Target: Cyanovirin-N domain-containing protein, from *Botryobasidium botryosum* FD-172 SS1.
Target sequence: MSFVDSSRDVHLDLDSVVLRAACQNEDGEWNESAFYLNHVLGNINGEFQWGEEDFSSSASDVRLEGDVLYATLQRVDGSLHHDAQICLGDRIRNINGGLVYVRCY
Starting binder, an antibody Fv with heavy chain (H:) and light chain (L:), each numbered sequentially: VH: EVQLLESGGGLVQPGGSLRLSCAASGFTFDDTNTAWVRQAPGKGLEWVSRILSDGGGAHYADSVKGRFTISRDNSKNTLYLQMNSLRAEDTAVYYCAGGGAPPYYSEEPPSLRALVHWGQGTLVTVSS VL: DIQMTQSPSSLSASVGDRVTITCRASQSINISVAWYQQKPGKAPKLLIYKASNLQTGVPSRFSGSGSGTEFSLTISGLQPDDFATYYCQQNFQYPFTFGQGTKVEIK

The two are predicted to dock like this:
């Protein structure tokens, strides 16, 4: 289940590259939550990579549509991967009103 | 207390093989990307290889690519380096090292790539 | 591969001095630099990550600065315990190359 199914006001704070949402907890209350994408997500040769860091330092045109993150990512040779994408819902979940990083299944 | 304990070093002839192990304790191994760094006697540090905490994303220095294989077993909290086709220039102390854990709940910058934890090293000598 | 060139190769200084070691990258690496201290017969110890962030437990007399291609490690008020070899390392892109090292000797 993607966190967007139980959250509202899902957006990306572009200055800090922080995922923000109001996430519904088990009591039905809406908790403000933030998640630092650069702490778990990197750019390896123009591709998003979980378990790395600081993807935004070599990215431009960063945007979020639903739970899919888009960016232009720089490759090692200096070329650009336009519209690179990754589904944040694959590793980020709403657990009782908080955005939480989960390792793969 | 954080510990990384390398083992498996020794004397080996050129063309031979050796497997290094690194036993980890005192931190969450499953949260930590891990690496091998070597230092030839009297020389500087040389980055050898790195593998992500989930066992994926292995990368190697050009000098060892195709001959060395990094791997890990999270159930045993152990990092490995399989070294094949050894050469005299592979003679070095081999350090096991680990990055920082992700700061899930803090604004603190992550240190996943900087090597926070270090073992004391194991000597590999490649000589006839 | 990204080359990291340290300067100087060695230096001598007195206790209490301010010492600066520089490291130059062969291409821009943003702030992806770590600094390590190594004493003879010992494993390296992380001092600074991401150019300027002090690692937990490292004395505040150590500081780092720089971005792009030029980086420095400064020791303010050199102590006898600081007699060691220092290395910079880029971790911007694989392989994560080290500089050649700077030996700091106390007069």
């Amino acid at each position: 289940m993607s966190f967007v199914d139980s959250s509202r006001d899902v957006h990306l704070d572009l200055d800090s590259v922080v995922l923000r949402a109001a996430c519904q907890n088990e009591d039905g209350e809406w908790n403000e939550s933030a998640f630092y994408l650069n702490h778990v997500l990197g750019n390896i040769n123009g591709e998003f990579q979980w378990g790395e860091e600081d993807f935004s330092s070599s990215a431009s045109d960063v945007r979020l549509e639903g739970d899919v993150l888009y960016a232009t990512l720089q490759r090692v040779d200096g070329s650009l991967h336009h519209d690179a994408q990754i589904c944040l819902g694959d590793r980020i979940r709403n657990i009782n009103g908080g955005l939480v990083y989960v390792r793969c299944y | 207390e954080v510990q990384l304990l390398e083992s498996g070093g020794g004397l080996v002839q050129p063309g031979g093989s050796l497997r290094l192990s690194c036993a980890a304790s005192g931190f969450t191994f499953d949260d930590t990307n891990t690496a091998w760094v070597r230092q030839a006697p009297g020389k500087g540090l040389e980055w050898v290889s790195r593998i992500l905490s989930d066992g994926g994303g292995a990368h190697y220095a050009d000098s060892v690519k195709g001959r060395f294989t990094i791997s890990r077993d999270n159930s045993k909290n152990t990092l490995y380096l399989q070294m094949n086709s050894l050469r005299a220039e592979d003679t070095a102390v081999y350090y096991c090292a680990g990055g920082g854990a992700p700061p899930y709940y803090s604004e603190e910058p992550p240190s996943l790539r900087a090597l926070v934890h270090w073992g004391q090293g194991t000597l590999v000598t490649v000589s006839s | 591969d990204i080359q990291m060139t340290q300067s100087p190769s060695s230096l001598s200084a007195s206790v209490g001095d301010r010492v600066t070691i520089t490291c130059r990258a062969s291409q821009s690496i943003n702030i992806s630099v770590a600094w390590y201290q190594q004493k003879p017969g010992k494993a390296p110890k992380l001092l600074i990550y991401k150019a300027s962030n002090l690692q937990t437990g490292v004395p505040s007399r150590f500081s780092g600065s720089g971005s792009g291609t030029e980086f420095s490690l400064t020791i303010s008020g050199l102590q006898p315990d600081d007699f060691a070899t220092y290395y910079c390392q880029q971790n911007f892109q694989y392989p994560f190359t080290f500089g050649q090292g700077t030996k700091v000797e106390i007069k």
The structures, and the effects of the substitutions, were computed from models and interface scores; nothing here was measured by experiment.

Computed H:L112Y/R113Y vs. the starting design, the first reference; strongly negative for predicted binding. Both residues sit in CDR-H3. In the reference, H:Leu112 packed against target Glu53 and H-bonded to it through its backbone. H:Arg113 formed a salt bridge with target Glu52, and also packed on and backbone-bonded to Glu53. The mutant gave no trustworthy placement on the target, so its new contacts cannot be read. Losing the positive charge of H:Arg113 beside two acidic residues probably hurt, but the two substitutions were not separated. The reference was kept.

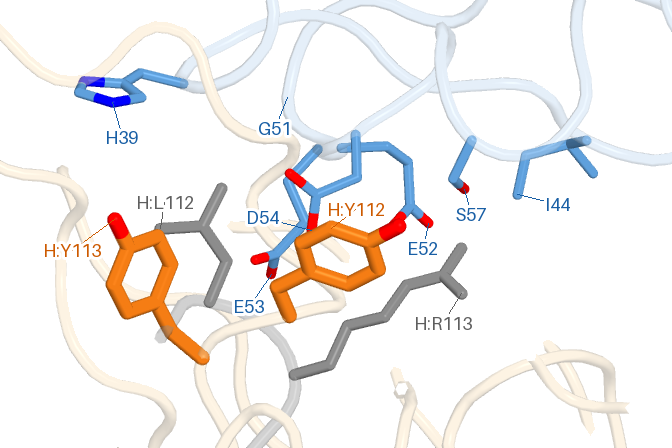
Close-up of H:L112Y/R113Y laid onto the earlier design's pose, with the old side chains gray, the new ones orange and target residues, including Glu52 and Glu53, blue. The close-ups each come from a single predicted structure, whose polar contacts are dashed; the text goes by what most predictions agree on, which may be fewer bonds.

If the binder underwent H:L112T/L:N30S, its complex with the target was predicted to form more readily. H:Thr112 in CDR-H3 kept the backbone H-bond to target Glu53 and replaced the packing of leucine with a side-chain H-bond to the same residue. In CDR-L1, L:Asn30 had used its side chain to H-bond to the backbone of target Ser57; L:Ser30 made only marginal contact there. L:Lys50 also lost its salt bridge with target Glu53. A hydroxyl probably suits a charged glutamate better than a greasy leucine does, though the contribution of L:N30S remained unknown. This mutant became the reference.

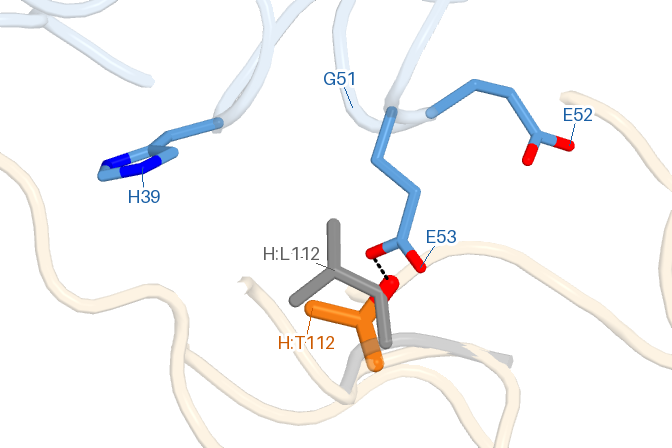
Close-up of H:L112T with target His39, Gly51, Glu52 and Glu53.

Predicted binding of the target by this binder after H:E108P/P109A improved. Both positions are in CDR-H3. H:Glu108 had made a backbone H-bond to target His39, which H:Pro108 did not replace with any steady contact. H:Pro109 had touched nothing consistently, whereas H:Ala109 packed on target His39. Nearby, H:Ser111 gained an H-bond to target Glu53, while H:Tyr104 lost its packing on target Tyr101. Removing a negative charge from a loop that lies near acidic target residues may have helped, but the two substitutions were tested only together. The mutant became the new reference.

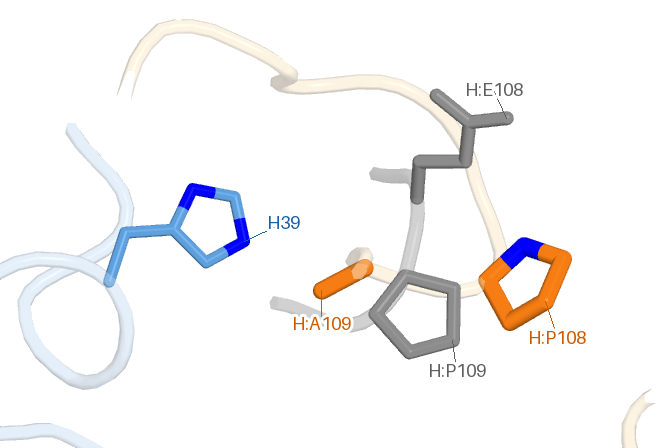
Close-up of H:E108P/P109A with target His39.

H:N33D within the binding region of the binder strongly disfavored predicted binding to the target. H:Asn33 lies in CDR-H1. Its side chain had H-bonded to the backbone of target Gly51 in the starting design, and in the current reference it was only marginally in contact there. With aspartate, no reliable pose was obtained. The two side chains are nearly the same size, so the likeliest culprit is the added negative charge, close to target Glu52, Glu53 and Asp54. As a single substitution, this result belongs to position 33 alone. The reference stayed in place.

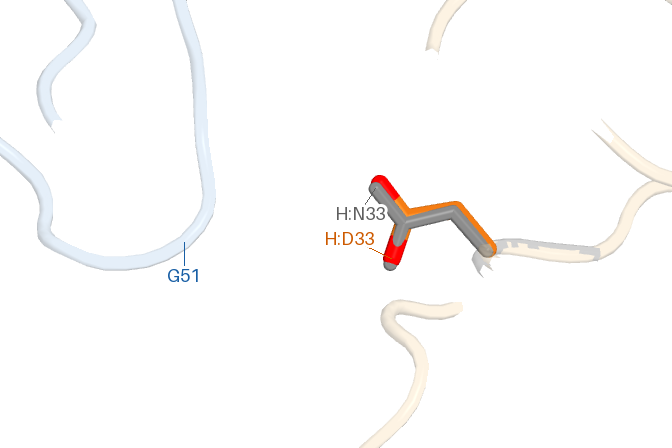
Close-up of H:N33D laid onto the earlier design's pose, with target Gly51.

Computed H:G100A/P102I/V116Q vs. the reference; positive for predicted binding. All three positions belong to CDR-H3, and none made a steady contact with the target before or after the change. The differences appeared elsewhere: H:Tyr105 now packed on target Val100, and H:Ser53 lost its H-bond to target Arg103. One gain against one loss does not explain the improvement. The substitutions may have acted indirectly, through the shape of the loop, but the contacts cannot confirm this or show which of the three mattered. The mutant was carried forward as the reference.

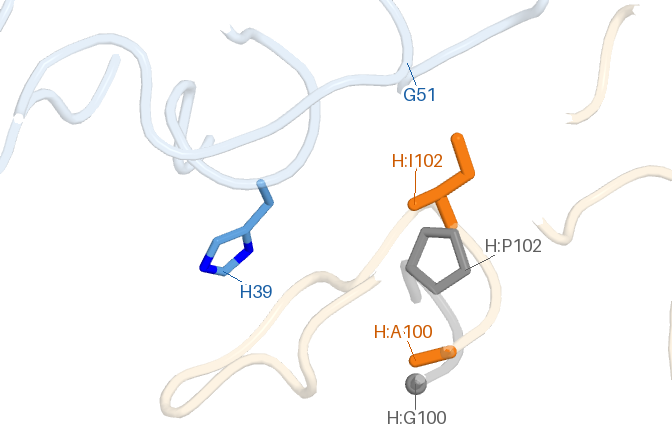
Close-up of H:G100A/P102I with target His39 and Gly51.

If the binder underwent H:G56S/L:F92Y, its complex with the target was predicted to form about as readily. H:Gly56 in CDR-H2 had no steady contact with the target, and neither did H:Ser56. In CDR-L3, L:Phe92 had packed on target Ser58, while L:Tyr92 packed on the neighboring Ser57. The substitution kept an aromatic ring over the same small, polar patch, which plausibly accounts for the lack of change. The reference was retained.

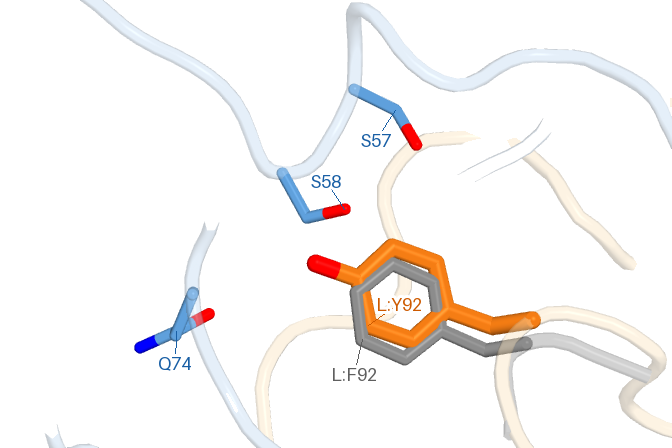
Close-up of L:F92Y with target Ser57, Ser58 and Gln74.

Predicted binding of the target by this binder after H:A101P remained comparable. Position 101 is in CDR-H3, but neither the alanine nor the proline made a steady contact with the target, and no other contact changed. With nothing to lose at the interface, a neutral result is unsurprising; it also suggests that the loop tolerated the stiffer residue here. The reference did not change.

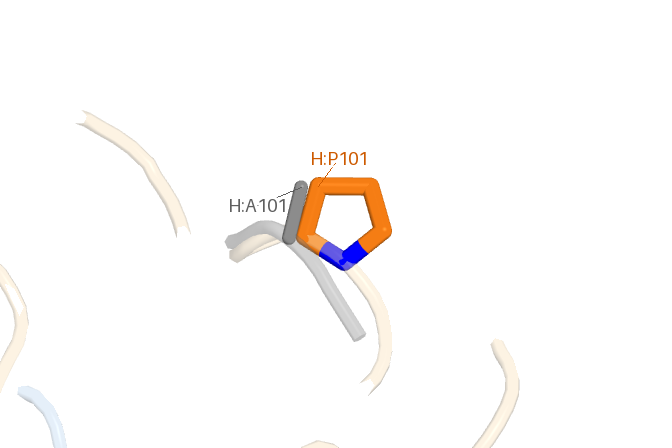
Close-up of H:A101P, with no target residue near enough to be drawn.

H:D54Q/T112H/L:Y94N within the binding region of the binder disfavored predicted binding to the target. In CDR-H2, H:Asp54 had been only marginally near target Arg91; H:Gln54 packed on target Arg103 instead. H:His112 kept the backbone H-bond to target Glu53, packed on Glu52 and Glu53, and used its side chain to H-bond to the backbone of His39 and Glu52. L:Tyr94 in CDR-L3 had packed on target Ile44 and Glu52 and H-bonded to Glu52; L:Asn94 kept only a marginal contact with Ile44. Losing that aromatic side chain is the clearest cost, although the trial did not isolate it. The reference remained.

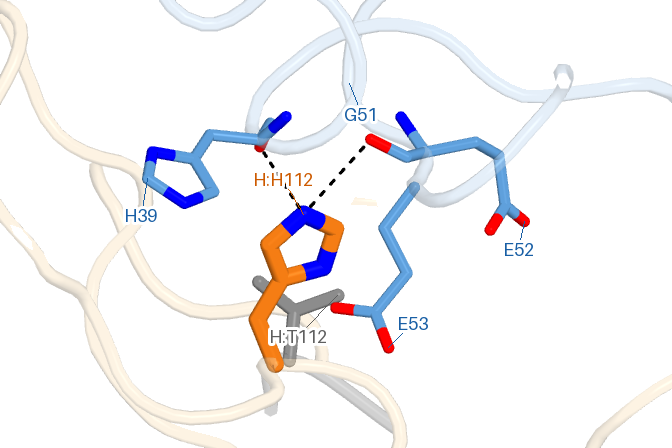
Close-up of H:T112H with target His39, Gly51, Glu52 and Glu53.

Computed H:L52H/S106D vs. the reference; strongly negative for predicted binding. H:Leu52 in CDR-H2 had packed on target Gly51 and Glu52, while H:Ser106 in CDR-H3 had no steady contact with the target. The mutant had no dependable pose. Histidine is more polar than leucine and shaped differently, so it may have fitted poorly at position 52, but the new aspartate could equally have contributed. The reference was left as it was.

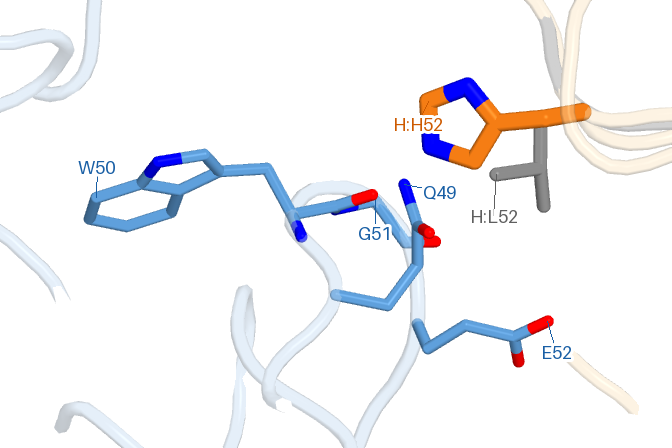
Close-up of H:L52H laid onto the earlier design's pose, with target Gln49, Trp50, Gly51 and Glu52.

If the binder underwent H:L52F/S106T/L:F92P, its complex with the target was predicted to form far less readily. The starting contacts were the packing of H:Leu52 on target Gly51 and Glu52 and that of L:Phe92 on target Ser58; H:Ser106 again had none. No credible placement came out of the model. Phenylalanine is bulkier than leucine, and proline removes the aromatic ring at L:92, so either change could plausibly have done the damage. The reference was not replaced.

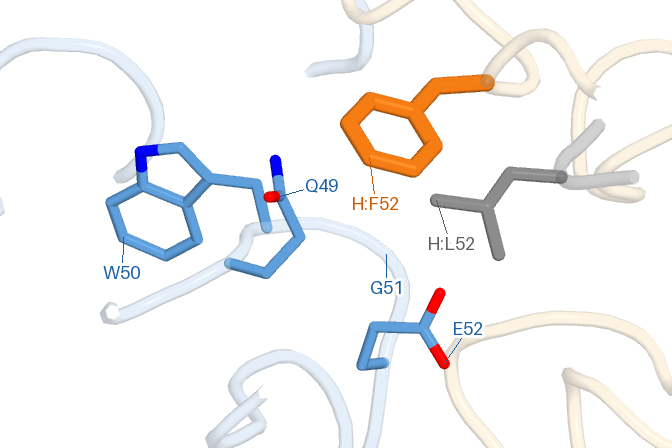
Close-up of H:L52F with target Gln49, Trp50, Gly51 and Glu52.

Predicted binding of the target by this binder after H:N33Q/L:K50N deteriorated sharply. In the reference, the side chain of H:Asn33 H-bonded to the backbone of target Gly51, and L:Lys50 in CDR-L2 formed a salt bridge with target Asp54. The mutant could not be placed with confidence. Asparagine has no charge to pair with Asp54, and glutamine is longer than the asparagine it replaced; both are reasonable explanations, and the trial could not choose between them. The reference was kept.

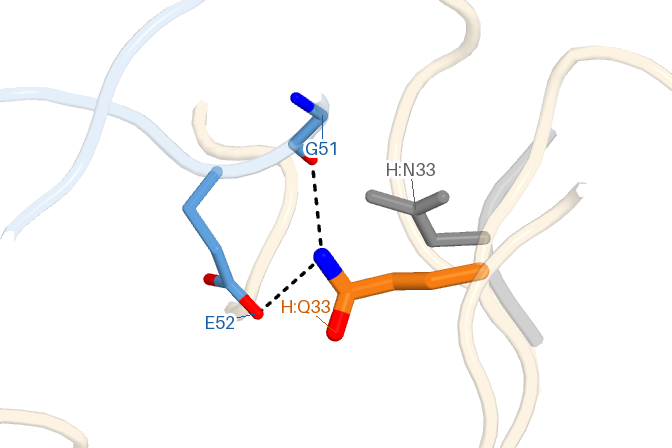
Close-up of H:N33Q with target Gly51 and Glu52.

H:G57A within the binding region of the binder had a neutral influence on predicted binding to the target. The residue is in CDR-H2, but it had no steady contact with the target as glycine or as alanine. The extra methyl group apparently disturbed nothing that mattered. The reference was unchanged.

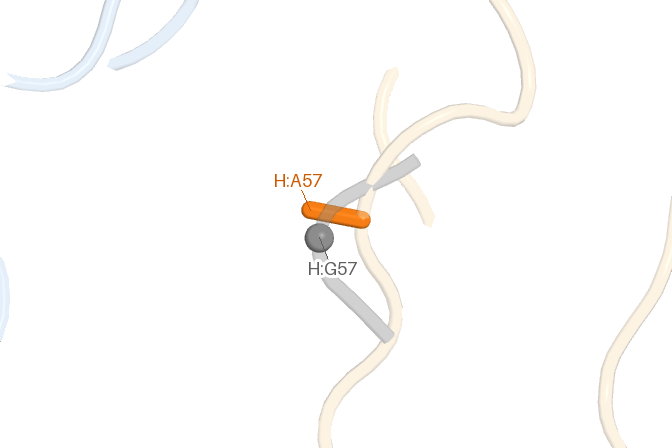
Close-up of H:G57A, with no target residue near enough to be drawn.

Computed H:L52V/Y104R/L:Y94L vs. the reference; strongly negative for predicted binding. H:Val52 still packed on target Gly51 and Glu52. H:Tyr104 in CDR-H3 had no steady contact in this reference; H:Arg104 made a backbone-to-backbone H-bond with target Tyr101 but brought its positive charge close to target Arg103. L:Leu94 still packed on target Ile44 but lost the packing and H-bond to Glu52. Two contacts were gained: a salt bridge from H:Asp54 to target Arg91, and a side-chain H-bond from H:Ser106 to the backbone of target Tyr36. Repulsion between the two arginines probably contributed, but the substitutions were not separated. The reference stayed.

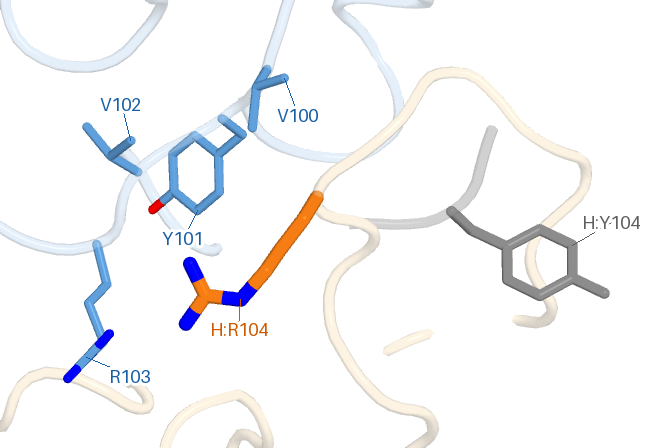
Close-up of H:Y104R, the old binder laid onto the new pose, with target Val100, Tyr101, Val102 and Arg103.

If the binder underwent H:S106G, its complex with the target was predicted to form more readily. H:Ser106 had no steady contact, whereas H:Gly106 made a backbone-to-backbone H-bond with target Tyr36. Its neighbors gained too: H:Pro108 packed on target Tyr36, and H:Ala109 added a backbone H-bond to target His39. Glycine is small and flexible, which may have let this part of CDR-H3 settle closer to the target. The substitution was made alone, so the improvement can be assigned to it. The mutant became the reference.

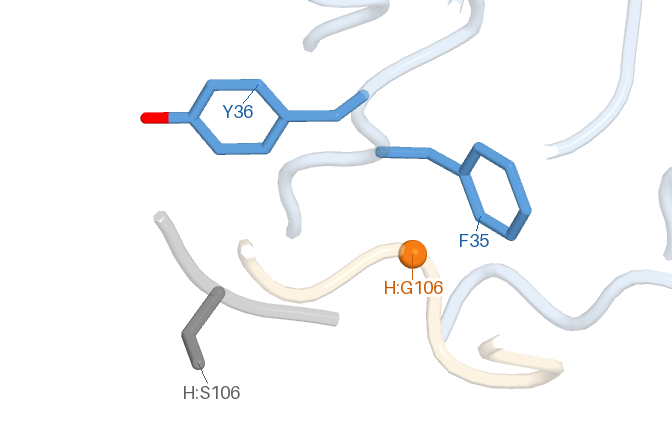
Close-up of H:S106G, the old binder laid onto the new pose, with target Phe35 and Tyr36.

Predicted binding of the target by this binder after H:S111Y deteriorated sharply. H:Ser111 in CDR-H3 had H-bonded to target Glu53; H:Tyr111 packed on that residue instead, and the whole pose shifted. The much larger side chain probably could not fit without displacing the binder. The reference was retained.

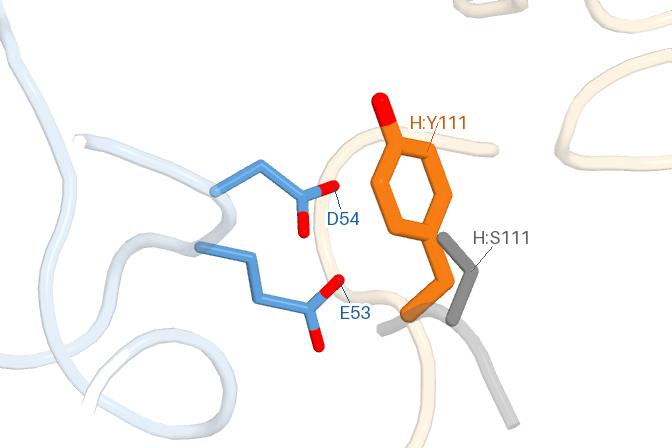
Close-up of H:S111Y with target Glu53 and Asp54.

The best design overall was therefore the H:S106G mutant, which also carried H:G100A/P102I/E108P/P109A/L112T/V116Q and L:N30S. It was predicted to bind far better than the starting design, with a confidently modelled interface.
Final binder: VH: EVQLLESGGGLVQPGGSLRLSCAASGFTFDDTNTAWVRQAPGKGLEWVSRILSDGGGAHYADSVKGRFTISRDNSKNTLYLQMNSLRAEDTAVYYCAGGAAIPYYGEPAPSTRALQHWGQGTLVTVSS VL: DIQMTQSPSSLSASVGDRVTITCRASQSISISVAWYQQKPGKAPKLLIYKASNLQTGVPSRFSGSGSGTEFSLTISGLQPDDFATYYCQQNFQYPFTFGQGTKVEIK

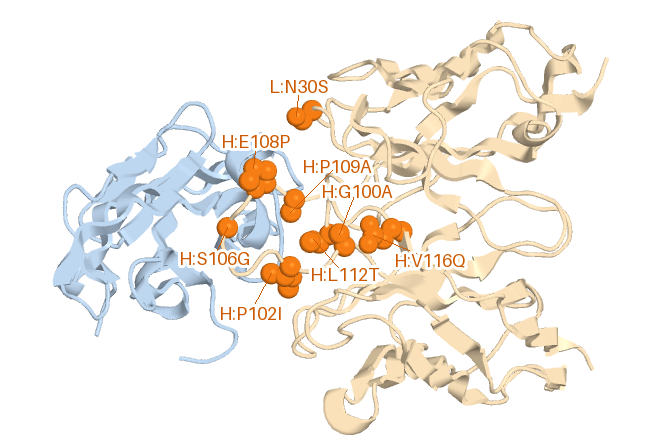
The whole final complex, with the target pale blue, the binder pale orange and the side chains that differ from the start shown as orange spheres.

For this target, the predictions favored a binder that answers the acidic loop at target Glu52, Glu53 and Asp54 with positive charge. H:Arg50 and H:Arg113 paired with Glu52, and L:Lys50 with Asp54. Replacing H:Arg113 or L:Lys50 coincided with large predicted losses, though always alongside another substitution; H:Arg50 was never varied. Small polar side chains suited the same loop: H:Ser111 and H:Thr112 both H-bonded to Glu53. Tyrosine at 111 was clearly unfavorable by itself, while tyrosine and histidine at 112 appeared only in losing combinations.

H:Asn33 was best left alone. Aspartate there was strongly unfavorable as a single substitution, and glutamine failed in a pair. H:Leu52 packed on target Gly51 and Glu52, and histidine, phenylalanine and valine all occurred in losing mutants, so leucine is the safer choice, though not a proven requirement.

Along target Tyr36 and His39, the predictions favored a compact CDR-H3: glycine at 106, with proline at 108 and alanine at 109. Only the glycine was tested alone. Near target Arg103, H:Asp31 offered a matching charge and H:Tyr104 a neutral aromatic ring; an added arginine at 104 is best avoided. On the light chain, tyrosine at 94 served both target Ile44 and Glu52, and an aromatic residue at 92 covered Ser57 and Ser58.

Positions without target contact, such as H:57 and H:101, tolerated change but brought no predicted gain. Even so, H:G100A/P102I/V116Q showed that substitutions without direct contacts can coincide with an improvement that the contacts do not explain.